# A helical minibinder against a Pedobacter DUF4377 protein

Target, a DUF4377 domain-containing protein from Pedobacter (possibly one domain of it): MRYLPLVLLVLLSIGCKKNSENGKVVELFVDHYATADAQMIFNLPAKTPVDTYLEGFDERELGYTYKVSAEIYIPDVAPMDGPSRWYKFVKVLNKEIYSGNEPFNISLKSNRLFSTGLALRLDKQTFFYGSYVLRADNDLVKKQLEEVLALAPKFQSDPQYAAKVLIDATVVHDPNNRSNGYLVKAVKIQ

Starting binder, 89 residues: MKESTKKRFQKKVNELKKDVVVVSEGNPELRKSLDELVALVEKFIASGGDREIAKETVELMYAIHAKYPFNNDLGMILDALYDIVMQGQ

Here is the predicted structure of the unmutated complex.
């Protein structure tokens, strides 16, 4: 008789642990840059990439690293597609300017559910990468970005090419638009 | 869905309406379909994430994509709207 009540309490505690993850607040690291396909957000303290996304961090600025608090969100019923859990932004805990000058790579492709194609756009005379602005470091790089845009018809007509080609930009944070732009040093089409 | 989340999602939808105009230029059938899709997403947001509206919305996204599977600019609009529908459930 004493064993049965104890086992029941243990089983209820196990079930509650699965449900208790919803609404928990965790700390996440937000890196100094993002790409078309990756937010560059990491679990703490291990700094392993998150396995889902962070929703609601709209005030994020390029060129800063952050520690943020976020709420684990598990909807009562899983969405038809996509993840069954994600993070909702709560607040910034720490914000530090990224002082490094090392170039880093961003893919100029997007690979999503309804699009597999160029993440690069030209609107009037400004290159865009999602909501971010790309500035060519010189005329050669500007020509390289224009060559990437010229691939758009081929991406539409040849899905196998679009899937296989690698298009990378080597960038730094744009000193003239640090919070929202990259300065493109080179483009490589492979 | 919180009221602040509804406002944030609606703002994203309003920004995408300019892209809808551009991608559907010269294609009234596509424009009509995208206007219907935007209306469904706005209804989804207003409902606080109604699952039946989400299902109808995603089904329309797939129908539009099946007709124009290689239009990457259209695909990017669909992806952005899809994110709202998934995150809003």

The site is built mostly from loops. One target loop presents Arg112, Leu113 and Phe114, and another carries Pro79, Met80 and Asp81. The target also contributes the strand residues Tyr53 and Glu55, the nearby Asp58, and Gln156 on a helix. The binder faces this surface with helices 1, 3 and 4.

All structures and outcomes here are computational predictions, and none has been checked by experiment. Each design is made from, and compared with, the best one so far, called the template; substitutions always refer to the binder.

## Helices 3 and 4 and their surroundings

Design 1 is p.Tyr62Val + p.Phe70Trp. Binder Tyr62, on helix 3, hydrogen-bonds to target Asp81 and rests against Phe114, while binder Phe70, in the following loop, meets target Gln156 and Pro159. The pair is predicted to be deleterious. No reliable binding geometry emerges, so we cannot separate the smaller side chain at 62 from the larger ring at 70.

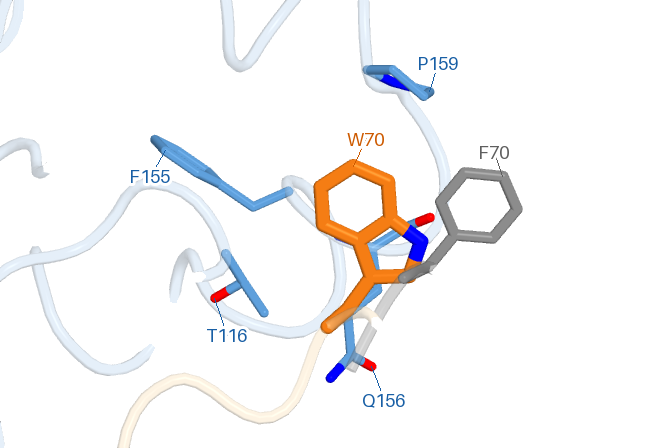
The p.Phe70Trp substitution, with the old side chain in gray, the new one in orange, and target Thr116, Phe155, Gln156 and Pro159 in blue. These views use one predicted model apiece and draw its polar contacts as dashes; the text follows the consensus of the predictions, so the two can differ.

Design 2, p.Asn72Gln, lengthens an amide early in helix 4 that hydrogen-bonds to the backbone of target Gly117 and Leu118. The modelled interface deteriorates, and the binder's placement becomes uncertain. The extra methylene may fit poorly in this particular sequence background, but there are no dependable contacts to check.

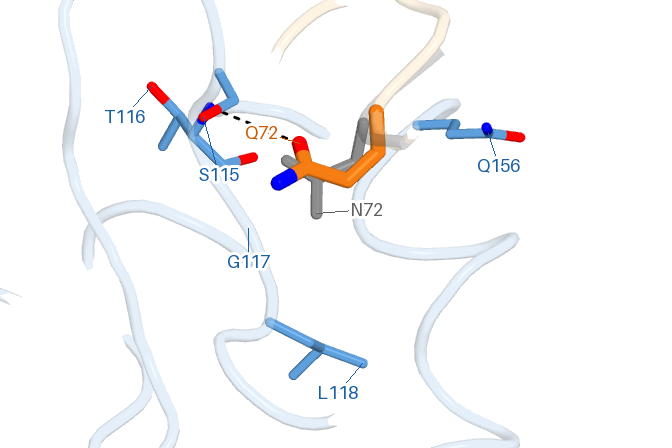
The p.Asn72Gln substitution beside target Ser115, Thr116, Gly117 and Leu118.

Design 3 combines p.Phe9Asp + p.Ala54Leu. Binder Phe9, on helix 1, only grazes target Glu55, and binder Ala54, on helix 3, has no persistent partner on the target. The prediction is strongly deleterious, with no settled binding mode. Such marginal contacts hardly explain it; the new charge or the added bulk may disturb the binder's own packing.

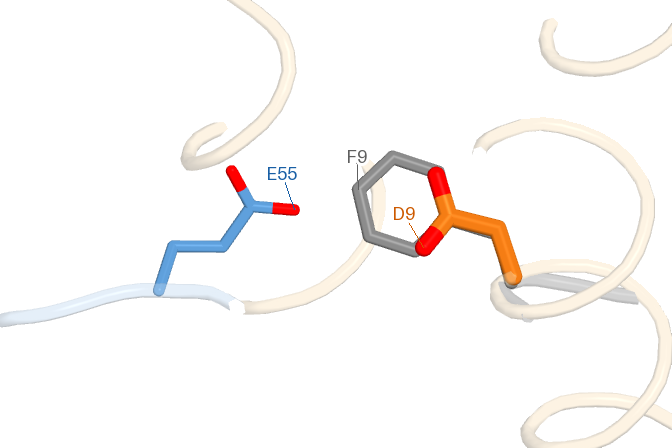
The p.Phe9Asp substitution, overlaid on the template's pose, near target Glu55.

Design 4 makes p.Met86Ile near the end of helix 4, where methionine lies against target Asp81. This is predicted to be beneficial, and it becomes the template. Isoleucine keeps that contact and adds target Pro79. Its compact, branched hydrocarbon probably fits well against the proline ring.

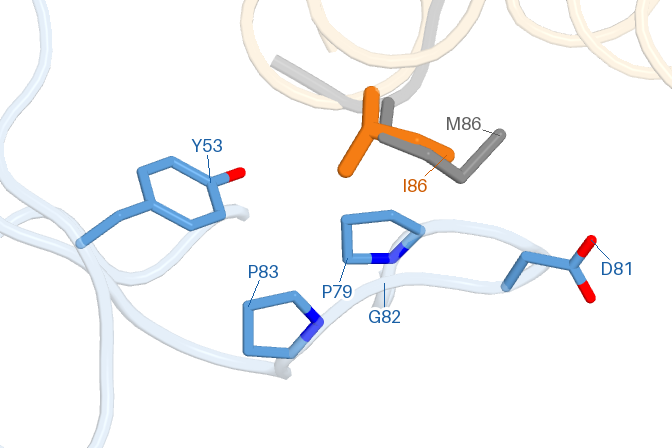
The p.Met86Ile substitution among target Tyr53, Pro79, Asp81, Gly82 and Pro83.

Design 5, p.Phe9Ala + p.Ile86Phe, removes the ring that skims target Glu55 and enlarges the residue touching target Pro79 and Asp81. The modelled interface deteriorates sharply, and the binder finds no convincing position. A cavity at 9 and crowding at 86 are both plausible, and this pair cannot distinguish them.

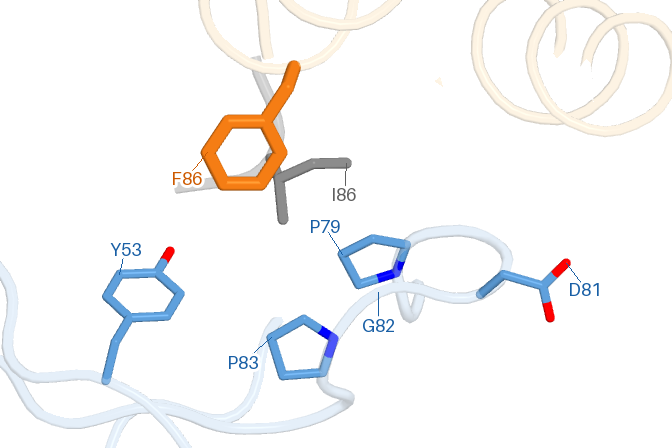
The p.Ile86Phe substitution with target Tyr53, Pro79, Asp81 and Pro83.

Design 6 is p.Lys55Gln + p.Tyr62Phe, both on helix 3. The lysine leans on target Met80, and the tyrosine engages target Asp81 and Phe114. Together they are predicted to be strongly deleterious. Binder Gln55 has no lasting target contact, while Phe62 sits against target Leu113 and Phe114 but lacks the hydroxyl that bonded to Asp81. Neither loss is isolated, so neither can take the blame.

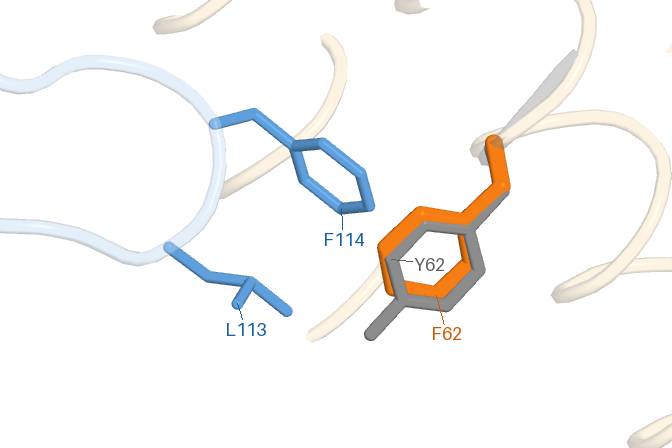
The p.Tyr62Phe substitution by target Leu113 and Phe114, with the template overlaid on the new pose.

Design 7, p.Lys55Glu + p.Gly75Arg, reverses the charge beside target Met80 and replaces a helix 4 glycine that just brushes target Phe114 and Ser115. A large deterioration follows in the model, leaving no trustworthy arrangement. Arginine may lack room so close to the loop, or glutamate may be unwelcome near the target's acidic Asp81.

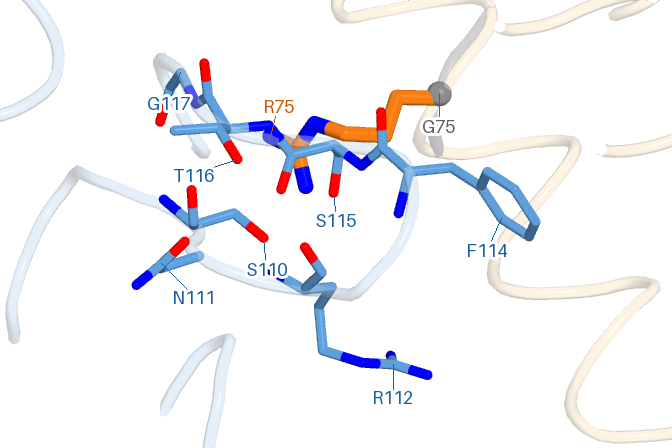
The p.Gly75Arg substitution, overlaid on the template's pose, with target Arg112, Phe114, Ser115 and Thr116.

## The Pro79 loop and the acidic patch

Design 8, p.Ile86Glu, puts a carboxylate where isoleucine contacts target Pro79 and Asp81. It is predicted to be strongly deleterious. Glutamate touches target Tyr53 and Pro79 but no longer Asp81, and binder Gln89 loses its own contact with that proline. A negative charge probably suits neither the nonpolar ring nor the neighbouring aspartate.

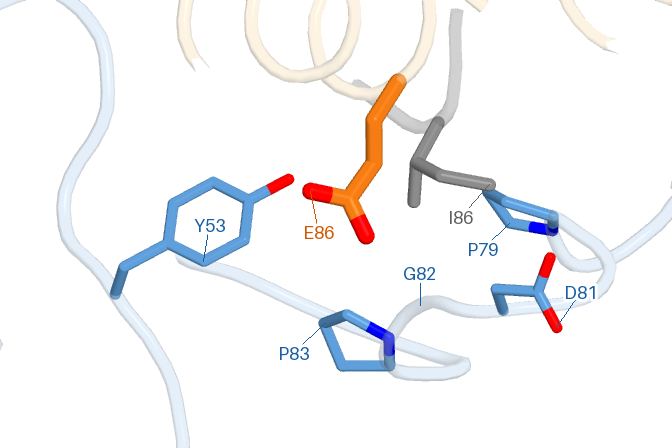
The p.Ile86Glu substitution among target Tyr53, Pro79, Asp81 and Gly82.

Design 9 is p.Arg8Leu, on helix 1, where arginine forms salt bridges with target Glu55 and Asp58. The modelled interface deteriorates greatly. Leucine does not engage the target, and binder Phe70, Asn72 and Gln87 lose contacts with target Gln156, Leu118 and Glu55, respectively. The salt bridges seem to help position the whole binder.

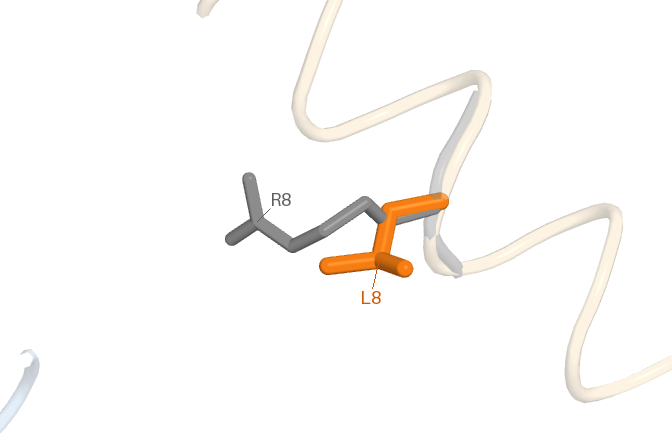
The p.Arg8Leu substitution, with the template overlaid on the new pose and no target residue close enough to draw.

Design 10, p.Arg8Lys + p.Lys55Glu, changes the cation facing target Glu55 and Asp58 and the lysine against target Met80. The predicted effect is strongly deleterious, and the complex is poorly defined. Lysine may not reproduce the reach and hydrogen bonding of a guanidinium, but the charge reversal at 55 could equally be responsible.

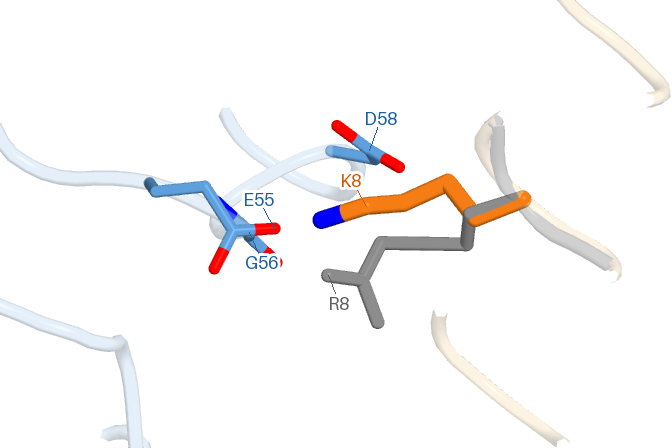
The p.Arg8Lys substitution, overlaid on the template's pose, near target Glu55, Gly56 and Asp58.

## From Arg112 to Arg121, and the flanking patches

Design 11 is p.Lys32Glu + p.Asn72Gln. Binder Lys32, on helix 2, makes no sustained target contact, while Asn72 in this template bonds to the backbone of target Leu118. The combination is predicted to be neutral, and the template stays. Binder Glu32 remains unengaged and Gln72 keeps the backbone bond. Binder Met76 gains target Arg121 as binder Asp79 loses its bond to the target's Leu113 backbone, changes that may offset each other.

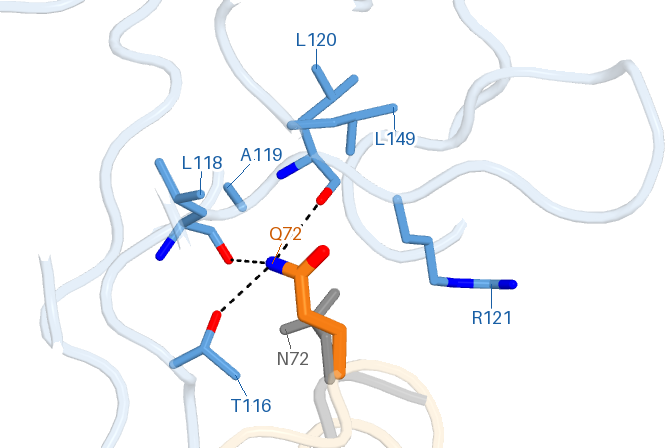
The p.Asn72Gln substitution near target Thr116, Leu118, Leu120 and Arg121, with the template overlaid on the new pose.

Design 12, p.Phe70Asn, replaces the loop aromatic that rests on target Gln156. The modelled interface deteriorates. Asparagine makes only glancing contact with target Gln156 and Pro159, suggesting that a small polar group cannot cover this patch as the ring does.

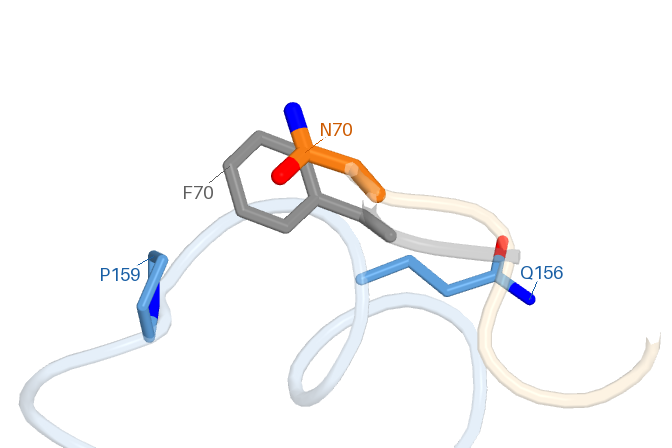
The p.Phe70Asn substitution opposite target Gln156 and Pro159.

Design 13 makes p.Asp79Thr in the middle of helix 4. The aspartate lies against target Arg112 and Phe114 and hydrogen-bonds to the backbone of Leu113, Phe114 and Ser115, as well as the serine side chain. The substitution is predicted to be deleterious. Threonine retains only the Arg112 contact; binder Asn72 shifts from target Leu118 to Thr116, and binder Arg51 picks up the backbone of target Ala78. A lone hydroxyl probably cannot gather the loop's hydrogen-bond donors as a carboxylate does.

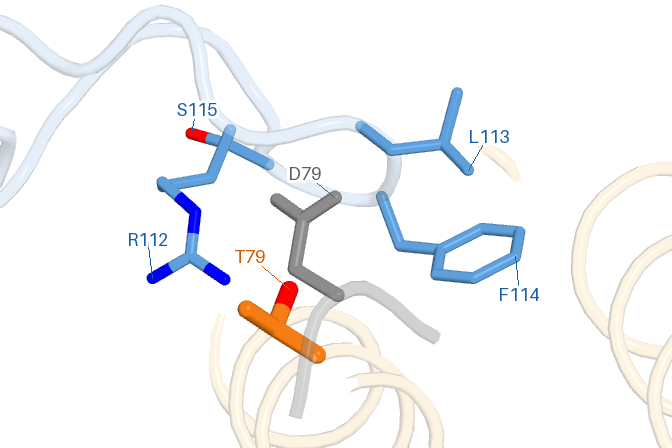
The p.Asp79Thr substitution against target Arg112, Leu113, Phe114 and Ser115.

Design 14, p.Asn72Gln + p.Gln87Phe, changes both ends of helix 4. The asparagine bonds to the backbone of target Leu118, and the glutamine at 87 touches target Tyr53 and Glu55. The modelled interface improves greatly, and both substitutions join Ile86 in the template.

Binder Phe87 keeps those partners and adds target Pro83 and Trp86, a ring-rich surface that should suit an aromatic. Binder Gln72 bonds to the backbone of target Leu118 and Leu120 and lies along Thr116 and Arg121. That arginine also gains a salt bridge from binder Asp73 and contact with binder Met76. Meanwhile, binder Val58 leaves target Met80, and binder Asp79 loses the side chain of target Ser115. Since Gln72 brings no gain in designs 2 and 11, Phe87 is the likelier driver, though the two may cooperate.

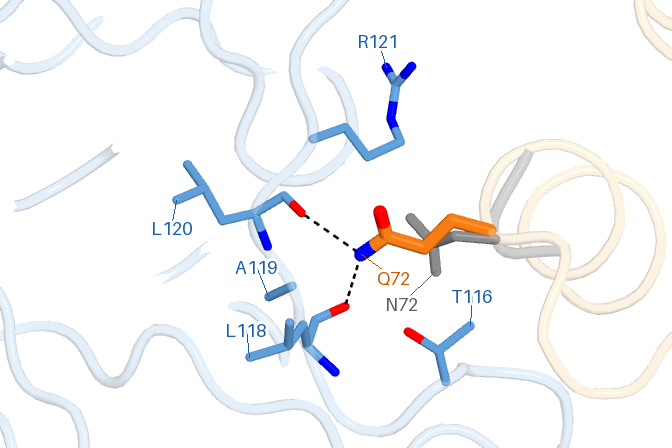
The p.Asn72Gln substitution with target Thr116, Leu118, Ala119, Leu120 and Arg121, the previous template overlaid on the new pose.

## Around Glu55 and Phe114

Design 15 is p.Phe9Gln, at a ring that now sits against target Glu55. It is predicted to be strongly deleterious, with no dependable placement of the binder. Here position 9 is changed alone, and the result agrees with the paired aspartate and alanine designs. The large hydrophobe may brace helix 1 as well as touching the target.

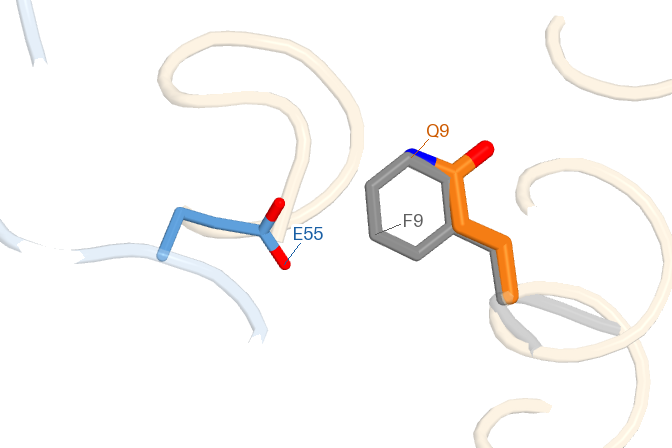
The p.Phe9Gln substitution, overlaid on the template's pose, beside target Glu55.

Design 16, p.Met61Ala, shortens a helix 3 side chain touching target Phe114. The predicted effect is neutral, so the template keeps methionine. Alanine still reaches Phe114, although binder Ile86 loses contact with target Gly82. Binder Tyr62, His65, Leu78 and Tyr82 also surround that ring, which may make methionine's length dispensable.

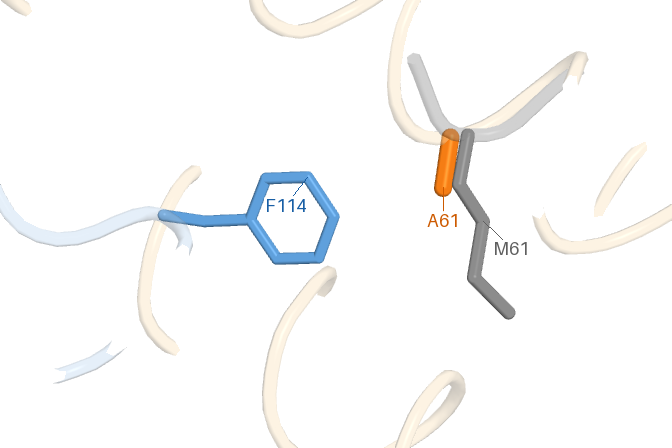
The p.Met61Ala substitution next to target Phe114.

Design 17, p.Tyr62Ile, replaces the residue that bonds to target Asp81 and covers Leu113 and Phe114. The modelled interface is essentially unchanged in quality, and the substitution is not kept. Isoleucine holds only Phe114. Binder Asp79 regains its bond to target Ser115, while binder Gln72 loses target Thr116 and Leu120, and binder Phe87 loses target Pro83. The tyrosine's hydrogen bond thus appears optional in this background.

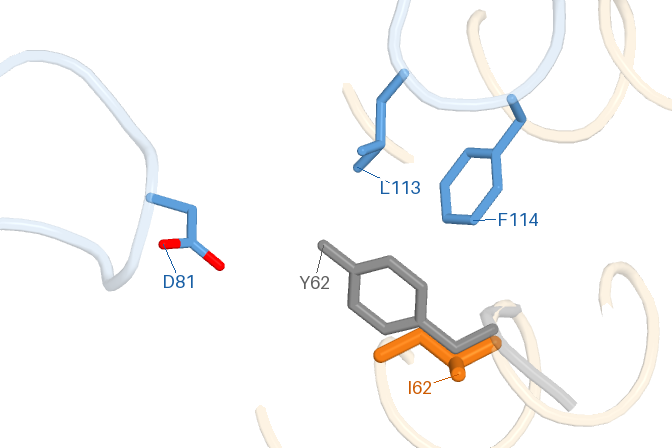
The p.Tyr62Ile substitution with target Asp81, Leu113 and Phe114.

Design 18 is p.Met61Ala + p.Phe87Gln, changing the methionine on target Phe114 and the ring that meets target Tyr53, Glu55, Pro83 and Trp86. The modelled interface deteriorates sharply. Glutamine reaches only Tyr53 and Glu55, and binder Phe9, Lys12 and Ile86 lose target Glu55, Asp58 and Pro79, respectively. Because p.Met61Ala alone is neutral, removal of the ring at 87 is the probable cause.

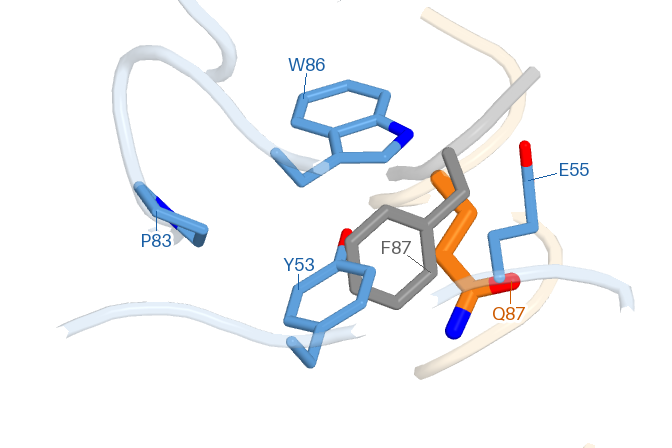
The p.Phe87Gln substitution among target Tyr53, Glu55, Pro83 and Trp86.

## The interface as a whole

The best overall is design 14, carrying p.Asn72Gln + p.Met86Ile + p.Gln87Phe. Its interface is confidently modelled and is predicted to be far better than the starting one.

Final binder: MKESTKKRFQKKVNELKKDVVVVSEGNPELRKSLDELVALVEKFIASGGDREIAKETVELMYAIHAKYPFNQDLGMILDALYDIVIFGQ

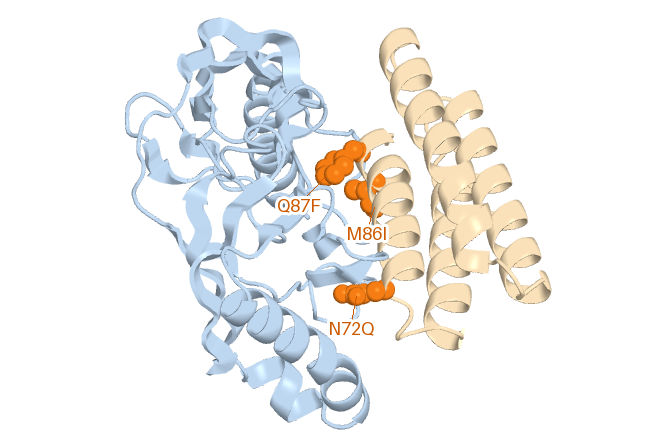
The final complex, with the target in pale blue, the binder in pale orange and side chains that differ from the start as orange spheres.

The predictions favor an interface carried largely by binder helix 4. They favor an aromatic at 87 against target Tyr53, Pro83 and Trp86, a compact branched hydrophobe at 86 against target Pro79, and a carboxylate at 79 for the backbone around target Phe114. An amide at 72 reaches the target's Leu118 backbone, with glutamine part of an improvement only alongside binder Phe87.

Elsewhere on the binder, they favor arginine at 8 for target Glu55 and Asp58, and phenylalanine at 9 and 70. Positions 61 and 62 each tolerate a smaller nonpolar residue in the final background, where contact with target Phe114 persists.

The predictions argue against an acid at 86, leucine at 8, threonine at 79, and polar amides in place of the rings at 9, 70 and 87. Replacing binder Lys55 or adding bulk at 54, 75 or 86 also looks risky, although those substitutions are seen only in pairs.